Side-chain preferences of an antibody Fv against an Agrobacterium DUF2195 protein

A lone phenylalanine, set among aliphatic residues on neighbouring strands, distinguishes the site considered here on the DUF2195 domain-containing protein from Agrobacterium. The binder is an antibody Fv. All structures and changes in binding described below are computed, not measured.

Target sequence: MSRCRLGQMLFLLTLGSSSPSFAQTANSGSRNIQAAIMLDEVAAPVLGTAMCRVNEECDVISNAEPRIKLSITLNQQDGELGTMVIECSADCSFVSGRSRVSLQNQRSFEIFDGAERGEIKLVLKPRRKIGDVFLIVR

Starting design: VH: QVQLVQSGAEVKKPGASVKVSCKAFGYISSLLVIHWVRQAPGQGLEWVGWILFDFGLTRYAQKFQGRVTMTRDTSISTAYMELSRLRSDDTAVYYCARLGNSGSGNLDSWGQGTMVTVSS VL: DIQMTQSPSSVSASVGDRVTIACQASQYINTYLNWYQQRPGKAPQLLIYAASSLHSGVPSRFSGSGSGTDFTLTINSLQPEDFATYYCQQSYSKPTTFGGGTKLEIK

Folding the sequences together gives this model.
């Protein structure tokens, strides 16, 4: 019979606790996300960082001028699958024409002027590229 | 608090190239952007460009496009600026500076500067 | 490019005086205006960011104001260590640009 008692494995932080738990909830479910938005007409990149929990929308960038918000929802603990949403004061979009994109393993994203409004129309001229998003997921 | 330490002074002849280094020390909790700014003797500050350290992405002032190259070595936390086809009017102190996180484009940590003298 | 014009180009003042330095942008820059102090032989140091916010460790005798195109740096109760050149910088529009500098001499 193992004599491994509850509370004897980690004395440095829990000091004789009778509880069997190792409290790692926030750290095991959280990822540090760092982002840079590089607008072609703006002098400095817009930077942000956030500790994002899985299945929670988190704001990585919330900038007032230029008005840009970048939000990420991680769908798995490893951070390899998730959704990113961009909001600009004027409409903006990713290459698909939508303001939402799946992260999968992509970490750099082109941004364009304008966004789709729900119904698909034939576009006779290309949308202008206005910048890029870059991510680091830790 | 990030500290920036630059390489030593250089004396070059016209037509040569110079490569200045900028090593970052301290805790870096966000993406690192290093600006390069120069100052000719008795003159004001002139922006040369920046590098987004983590991705190696660069933007250069139009005046230096084609003569400047900014690179980095992530293993030693060091950024580099190389300026080619040097002329006497490239004589200046070259500073590296870190972009702050305020969103205002402020440069909140500066290296000590590297004097580059171009003379025949 | 947005040109930044500083005035005066130099100023002499006594310890204890109140000094103002002006910076004017050639175009609208909202509050994306930063101020730097450069002591002789030293690198520039950030004083004020976003027009009016004091950088950490900067004495409260320094203040900034303005928005749009017209900005002011004010030094109240001038100290001997304030002998330096002061630069403004816009980072609203590409490329970022600096003012020509204002040299402050203390007599």
């Amino acid at each position: 019979m193992s004599r491994c008692r509850l509370g004897q494995m980690l004395f440095l932080l829990t000091l004789g606790s009778s509880s069997p738990s190792f409290a790692q909830t926030a750290n095991s479910g959280s990822r540090n996300i760092q982002a840079a938005i590089m607008l072609d007409e703006v002098a400095a990149p817009v930077l942000g960082t956030a500790m994002c929990r899985v299945n929670e929308e988190c704001d990585v960038i919330s900038n007032a001028e230029p008005r840009i918000k970048l939000s990420i929802t991680l769908n798995q603990q490893d951070g390899e699958l998730g959704t990113m949403v961009i909001e600009c004061s004027a409409d903006c979009s990713f290459v698909s024409g939508r303001s939402r994109v799946s992260l999968q393993n992509q970490r750099s994203f082109e941004i364009f002027d304008g966004a789709e409004r729900g119904e698909i129309k034939l576009v006779l001229k290309p949308r202008r590229k206005i910048g890029d998003v870059f991510l680091i997921v830790r | 608090q990030v500290q920036l330490v630059q390489s030593g002074a250089e004396v070059k002849k016209p037509g040569a190239s110079v490569k200045v280094s900028c090593k970052a020390f301290g805790y870096i909790s966000s993406l690192l952007v290093i600006h390069w700014v120069r100052q000719a003797p008795g003159q004001g500050l002139e922006w040369v460009g920046w590098i987004l350290f983590d991705f190696g992405l660069t933007r250069y002032a139009q005046k230096f496009q084609g003569r400047v190259t900014m690179t980095r070595d992530t293993s030693i936390s060091t950024a580099y600026m190389e300026l080619s086809r040097l002329r006497s009017d490239d004589t200046a102190v070259y500073y590296c500076a870190r972009l702050g996180n305020s969103g205002s484009g402020n440069l909140d940590s500066w290296g000590q500067g590297t004097m580059v003298t171009v003379s025949s | 490019d947005i040109q930044m014009t500083q005035s005066p180009s130099s100023v002499s003042a006594s310890v204890g005086d109140r000094v103002t330095i002006a910076c004017q942008a050639s175009q609208y820059i909202n509050t994306y205006l930063n101020w730097y102090q450069q002591r002789p032989g030293k690198a520039p140091q950030l004083l004020i960011y976003a027009a009016s916010s004091l950088h950490s460790g900067v004495p409260s005798r320094f203040s900034g104001s303005g928005s749009g195109t017209d900005f002011t740096l004010t030094i109240n109760s001038l100290q001997p260590e304030d002998f330096a050149t002061y630069y403004c910088q816009q980072s609203y529009s590409k490329p970022t640009t600096f003012g020509g500098g204002t040299k402050l001499e203390i007599k």

Binder residues carry the prefix HC (heavy chain) or LC (light chain), and unprefixed residues belong to the target. Numbering is sequential along each chain. Initially, the heavy chain covers a largely nonpolar surface that includes M38, P45, L47, F134 and I136, while the light chain meets loop residues D40, E41, A43 and E65. Each step modifies the best design so far, called the incumbent.

1. Our calculations indicate that LC T96I favors complex formation with the target. The threonine, in CDR-L3, only grazes A43, whereas isoleucine rests against it. A larger, wholly nonpolar side chain plausibly suits the alanine methyl better. Heavy-chain contacts also rearrange: HC L52 reaches L47, and HC F55 takes over A35 and A36 from HC L31. The edit is carried forward.

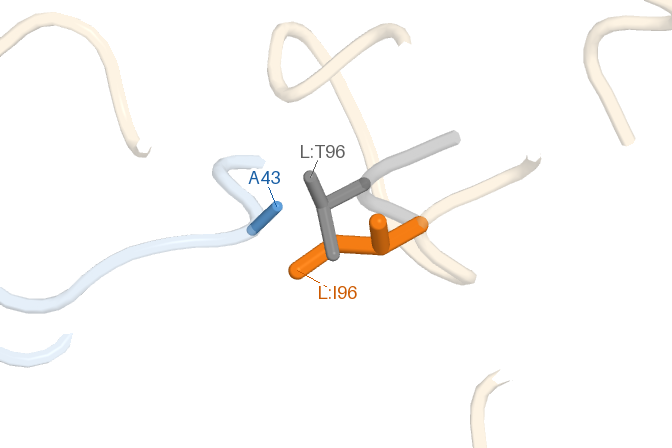
LC T96I beside A43, with the old side chain in gray, the new one in orange and target residues in blue. Only one of the repeated predictions is pictured each time, with dashes for its possible hydrogen bonds; the text goes by what most predictions agree on, which may be fewer bonds.

2. The variant with HC F55L and LC S93D is predicted to engage the target less strongly than the incumbent does. In CDR-H2, HC F55 spans Q34, A35, A36, F134, L135 and I136, of which leucine retains only F134 and I136. In CDR-L3, aspartate replaces a marginally involved serine and brings a negative charge close to E41. Lost packing and repulsion could both contribute, and neither edit is kept.

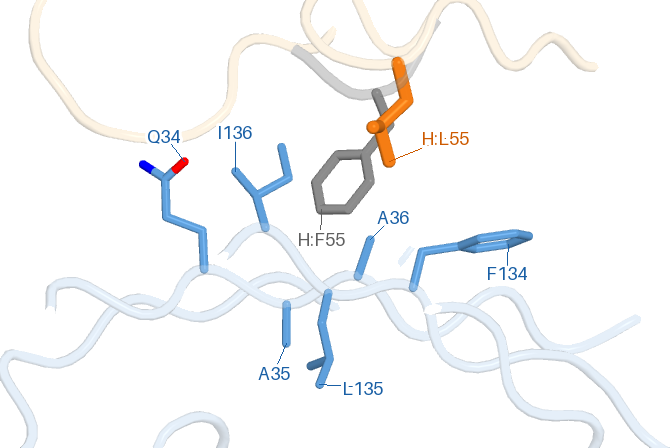
HC F55L with target residues Q34, A35, A36, F134, L135 and I136.

3. With LC Y32F, the modelled complex is likely tighter than with the incumbent. Removing the hydroxyl from this CDR-L1 residue exchanges a hydrogen bond to the E65 backbone for ring packing against E65, and HC D54 gains a salt bridge with R138. The original bond may have done little to repay the cost of stripping water from the hydroxyl. The edit is retained.

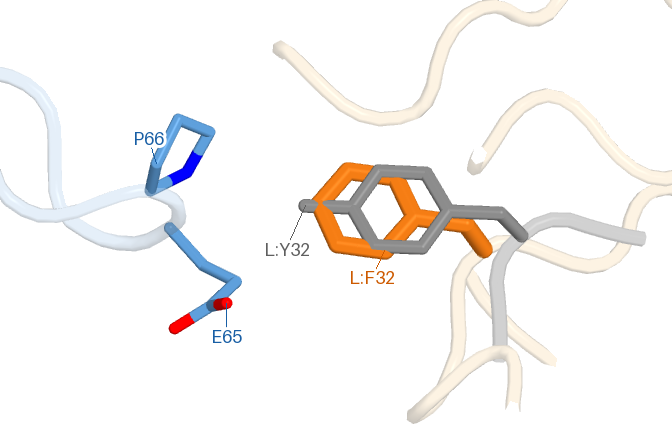
LC Y32F with target residues E65 and P66.

4. With HC L57F, predicted affinity for the target decreases. Both side chains lie against M38 and F134 from CDR-H2, so the ring finds no new partner. Meanwhile, HC F55 loses Q34, HC L31 loses G48, and the R138 salt bridge disappears, suggesting that the added bulk unsettles nearby contacts. Leucine stays.

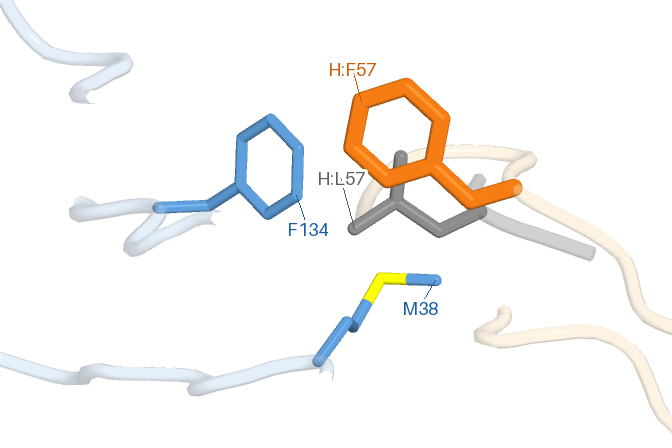
HC L57F with target residues M38 and F134.

5. The HC L31F variant is expected to bind about as tightly as the incumbent. In CDR-H1, phenylalanine meets Q34, L47 and G48, just as leucine does. The R138 salt bridge and a hydrogen bond from HC R59 to the V42 backbone are lost. Extra hydrophobic surface appears to offer no net benefit here, and the incumbent stands.

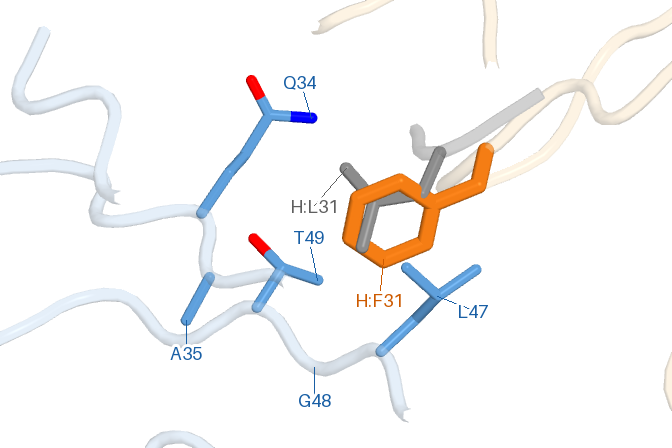
HC L31F with target residues Q34, A35, L47, G48 and T49.

6. Our calculations indicate that HC L31E favors complex formation. Glutamate gives up packing against Q34 and G48, but still leans on L47 and now hydrogen-bonds to the G48 backbone. Adjacent HC S30 gains a hydrogen bond to T49. The R138 and V42 interactions vanish as in step 5, so the advantage plausibly comes from pairing a nonpolar stem with a tip that can bond to the strand's backbone. This variant becomes the incumbent.

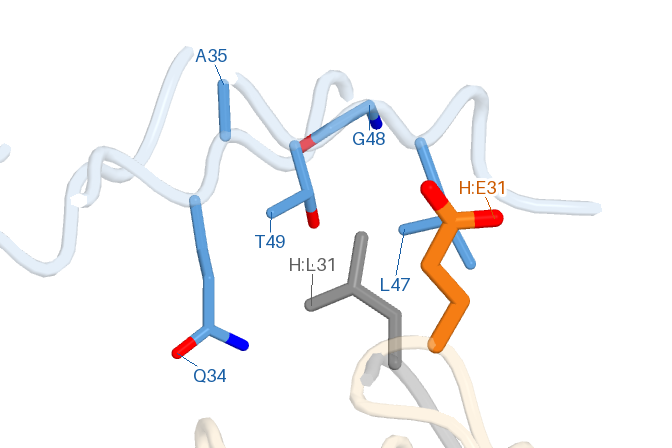
HC L31E with target residues Q34, A35, L47, G48 and T49.

7. The variant with HC W50L and HC L52W is predicted to engage the target far less strongly than the incumbent does. Before these CDR-H2 edits, HC W50 covers M38 and P45 and hydrogen-bonds to the A43 backbone, while HC L52 meets L47. The variant cannot be placed reliably on the target, so its contacts are unknown. Leucine cannot supply the indole's hydrogen bond, and tryptophan may crowd HC position 52, but these effects cannot be separated. Both edits are discarded.

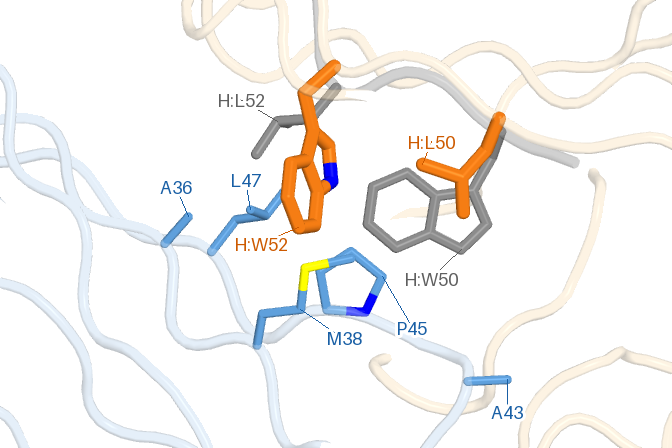
HC W50L and HC L52W with target residues A36, M38, A43, P45 and L47.

8. With HC F55L alone, the modelled complex is likely far looser than with the incumbent. The ring's broad contact across Q34 to A36 and F134 to I136 shrinks to I136 alone. Hydrogen bonds from HC S30 to T49 and from HC D54 to Q34 also disappear. Unlike step 2, this variant isolates the edit, and it suggests that bridging the two strands takes a wide, flat ring as well as hydrophobicity. Phenylalanine remains.

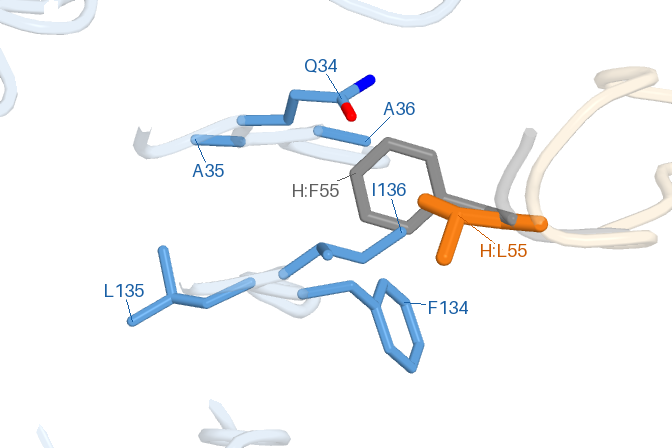
HC F55L with target residues Q34 to A36 and F134 to I136.

9. When HC S30F is combined with HC L57N, affinity is expected to decrease. In CDR-H1, phenylalanine replaces hydrogen bonds to Q34 and T49 with packing against the same residues. The asparagine still touches M38 and F134, but presents a polar amide to nonpolar partners. Either change could be costly, and a new salt bridge from HC R59 to D132 apparently does not compensate. Neither edit is adopted.

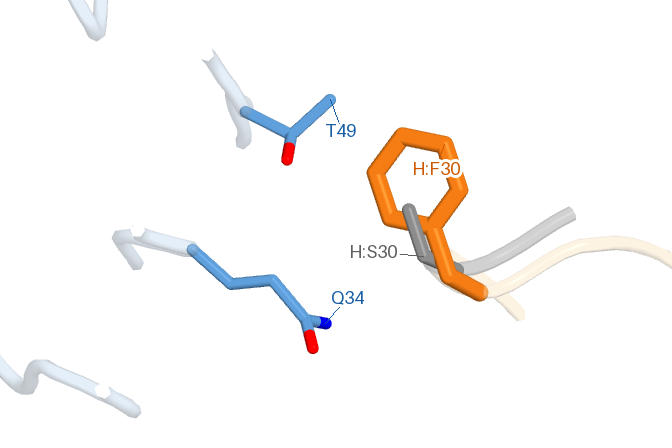
HC S30F with target residues Q34 and T49.

10. The HC L57W variant is computed to bind far less tightly than the incumbent. Tryptophan keeps M38 and F134 as partners, but HC L52 moves from L47 to M38 and P45, and HC S30 loses its bond to T49. Together with step 4, this suggests a space that tolerates added bulk poorly, although the contacts alone do not explain so large a penalty. The incumbent is unchanged.

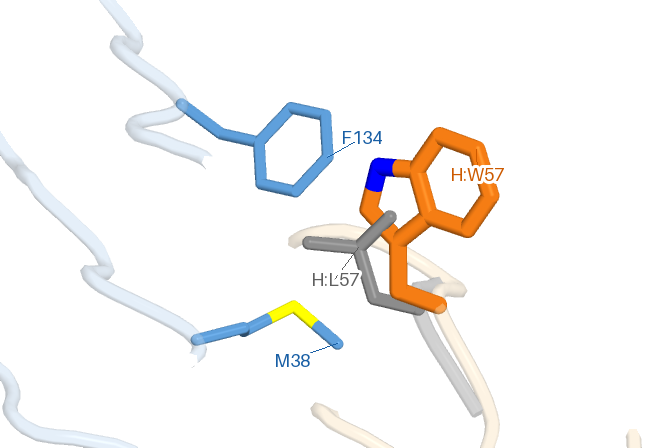
HC L57W with target residues M38 and F134.

11. Our calculations indicate that HC L52G disfavors complex formation. Without a side chain, the position loses L47 and makes no lasting contact with the target. HC S30 also loses its bonds to Q34 and T49, although HC R59 regains the V42 backbone. Glycine probably leaves a gap over the nonpolar surface and may loosen CDR-H2. The edit is dropped.

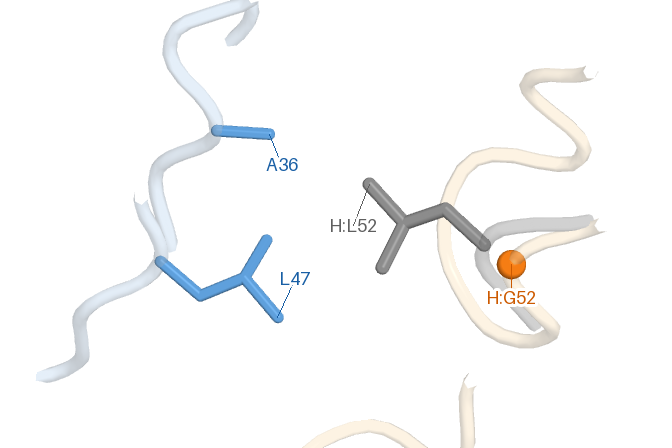
HC L52G with target residues A36 and L47.

12. The HC D54P variant is predicted to engage the target less strongly than the incumbent does. This CDR-H2 aspartate hydrogen-bonds to Q34, whereas proline merely brushes Q34 and I136. Elsewhere, HC S30 loses T49 and HC E31 loses L47. The cost may reflect the missing polar group, a constrained backbone beside HC F55, or both. Aspartate is kept.

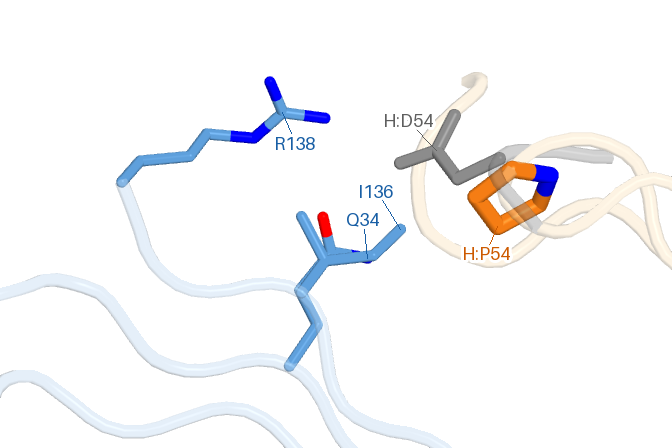
HC D54P with target residues Q34, I136 and R138.

13. With HC S30Y and HC L52I together, the modelled complex is likely tighter than with the incumbent. Tyrosine forfeits the bond to T49 but lies against Q34 while preserving the backbone hydrogen bond to it, which the phenylalanine of step 9 lacks. Isoleucine holds L47 and adds P45, perhaps because its branching fits this surface better. HC R59 again bonds to the V42 backbone. The gain cannot be assigned to either edit alone, and both are carried forward.

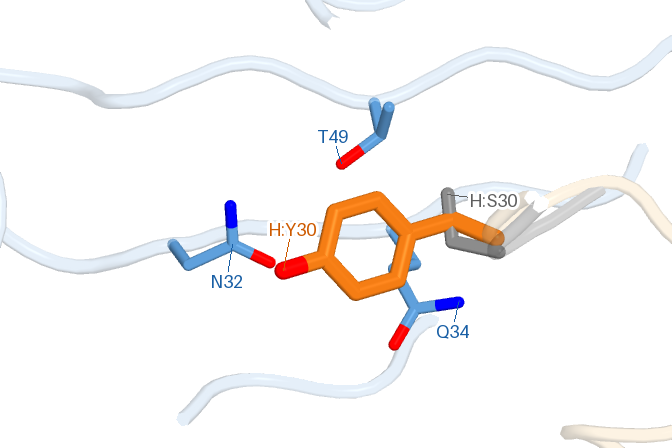
HC S30Y with target residues N32, Q34 and T49, the old binder being superposed on the new pose.

14. When HC V33E is combined with HC G103Y, predicted affinity falls sharply. The CDR-H1 valine sits at the fringe of P45 and L47, and glutamate there only skims P45, with no evident partner for its charge. In CDR-H3, the glycine has no stable contact, while tyrosine makes a backbone hydrogen bond to R5. The binder shifts on the target, and LC F32 loses E65. Charge beside a nonpolar patch or bulk in CDR-H3 could be responsible, and neither edit is kept.

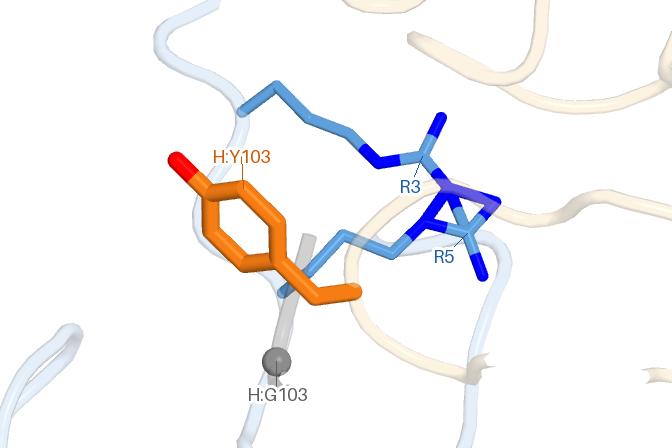
HC G103Y with target residues R3 and R5.

The best design overall is that of step 13, which carries HC S30Y, HC L31E, HC L52I, LC Y32F and LC T96I. It is predicted to bind far better than the start, and its interface is modelled with confidence.

Final design: VH: QVQLVQSGAEVKKPGASVKVSCKAFGYISYELVIHWVRQAPGQGLEWVGWIIFDFGLTRYAQKFQGRVTMTRDTSISTAYMELSRLRSDDTAVYYCARLGNSGSGNLDSWGQGTMVTVSS VL: DIQMTQSPSSVSASVGDRVTIACQASQYINTFLNWYQQRPGKAPQLLIYAASSLHSGVPSRFSGSGSGTDFTLTINSLQPEDFATYYCQQSYSKPITFGGGTKLEIK

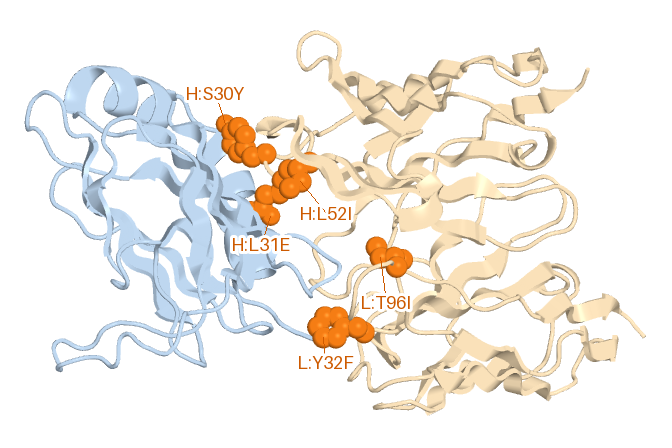
The whole final complex, with the target in pale blue, the binder in pale orange and side chains that differ from the start as orange spheres.

The predictions favor a binder whose CDR-H2 closely fits the target's nonpolar surface. HC F55 supplies an aromatic bridge between strands, HC L57 a medium-sized aliphatic group against M38 and F134, and HC I52 a branched one against P45 and L47. HC W50 combines packing with a bond to the A43 backbone, though its contribution is never isolated. On the light chain, the favored side chains are nonpolar: LC F32 against E65, and LC I96, which meets A43 when first introduced.

Around this core, the models favor hydrogen bonding. HC Y30 and HC D54 bond to Q34, HC R59 to the L39 and V42 backbones, and the LC Y92 backbone to that of A43. Glutamate is preferred to leucine or phenylalanine at HC position 31, where in the final model it rests on L47 and forms a salt bridge with R5. The predictions argue against shrinking HC F55, enlarging HC L57, removing the side chain at HC position 52 or placing proline at HC position 54. More tentatively, since the evidence comes from paired edits, they discourage acidic side chains beside E41 or over P45 and L47.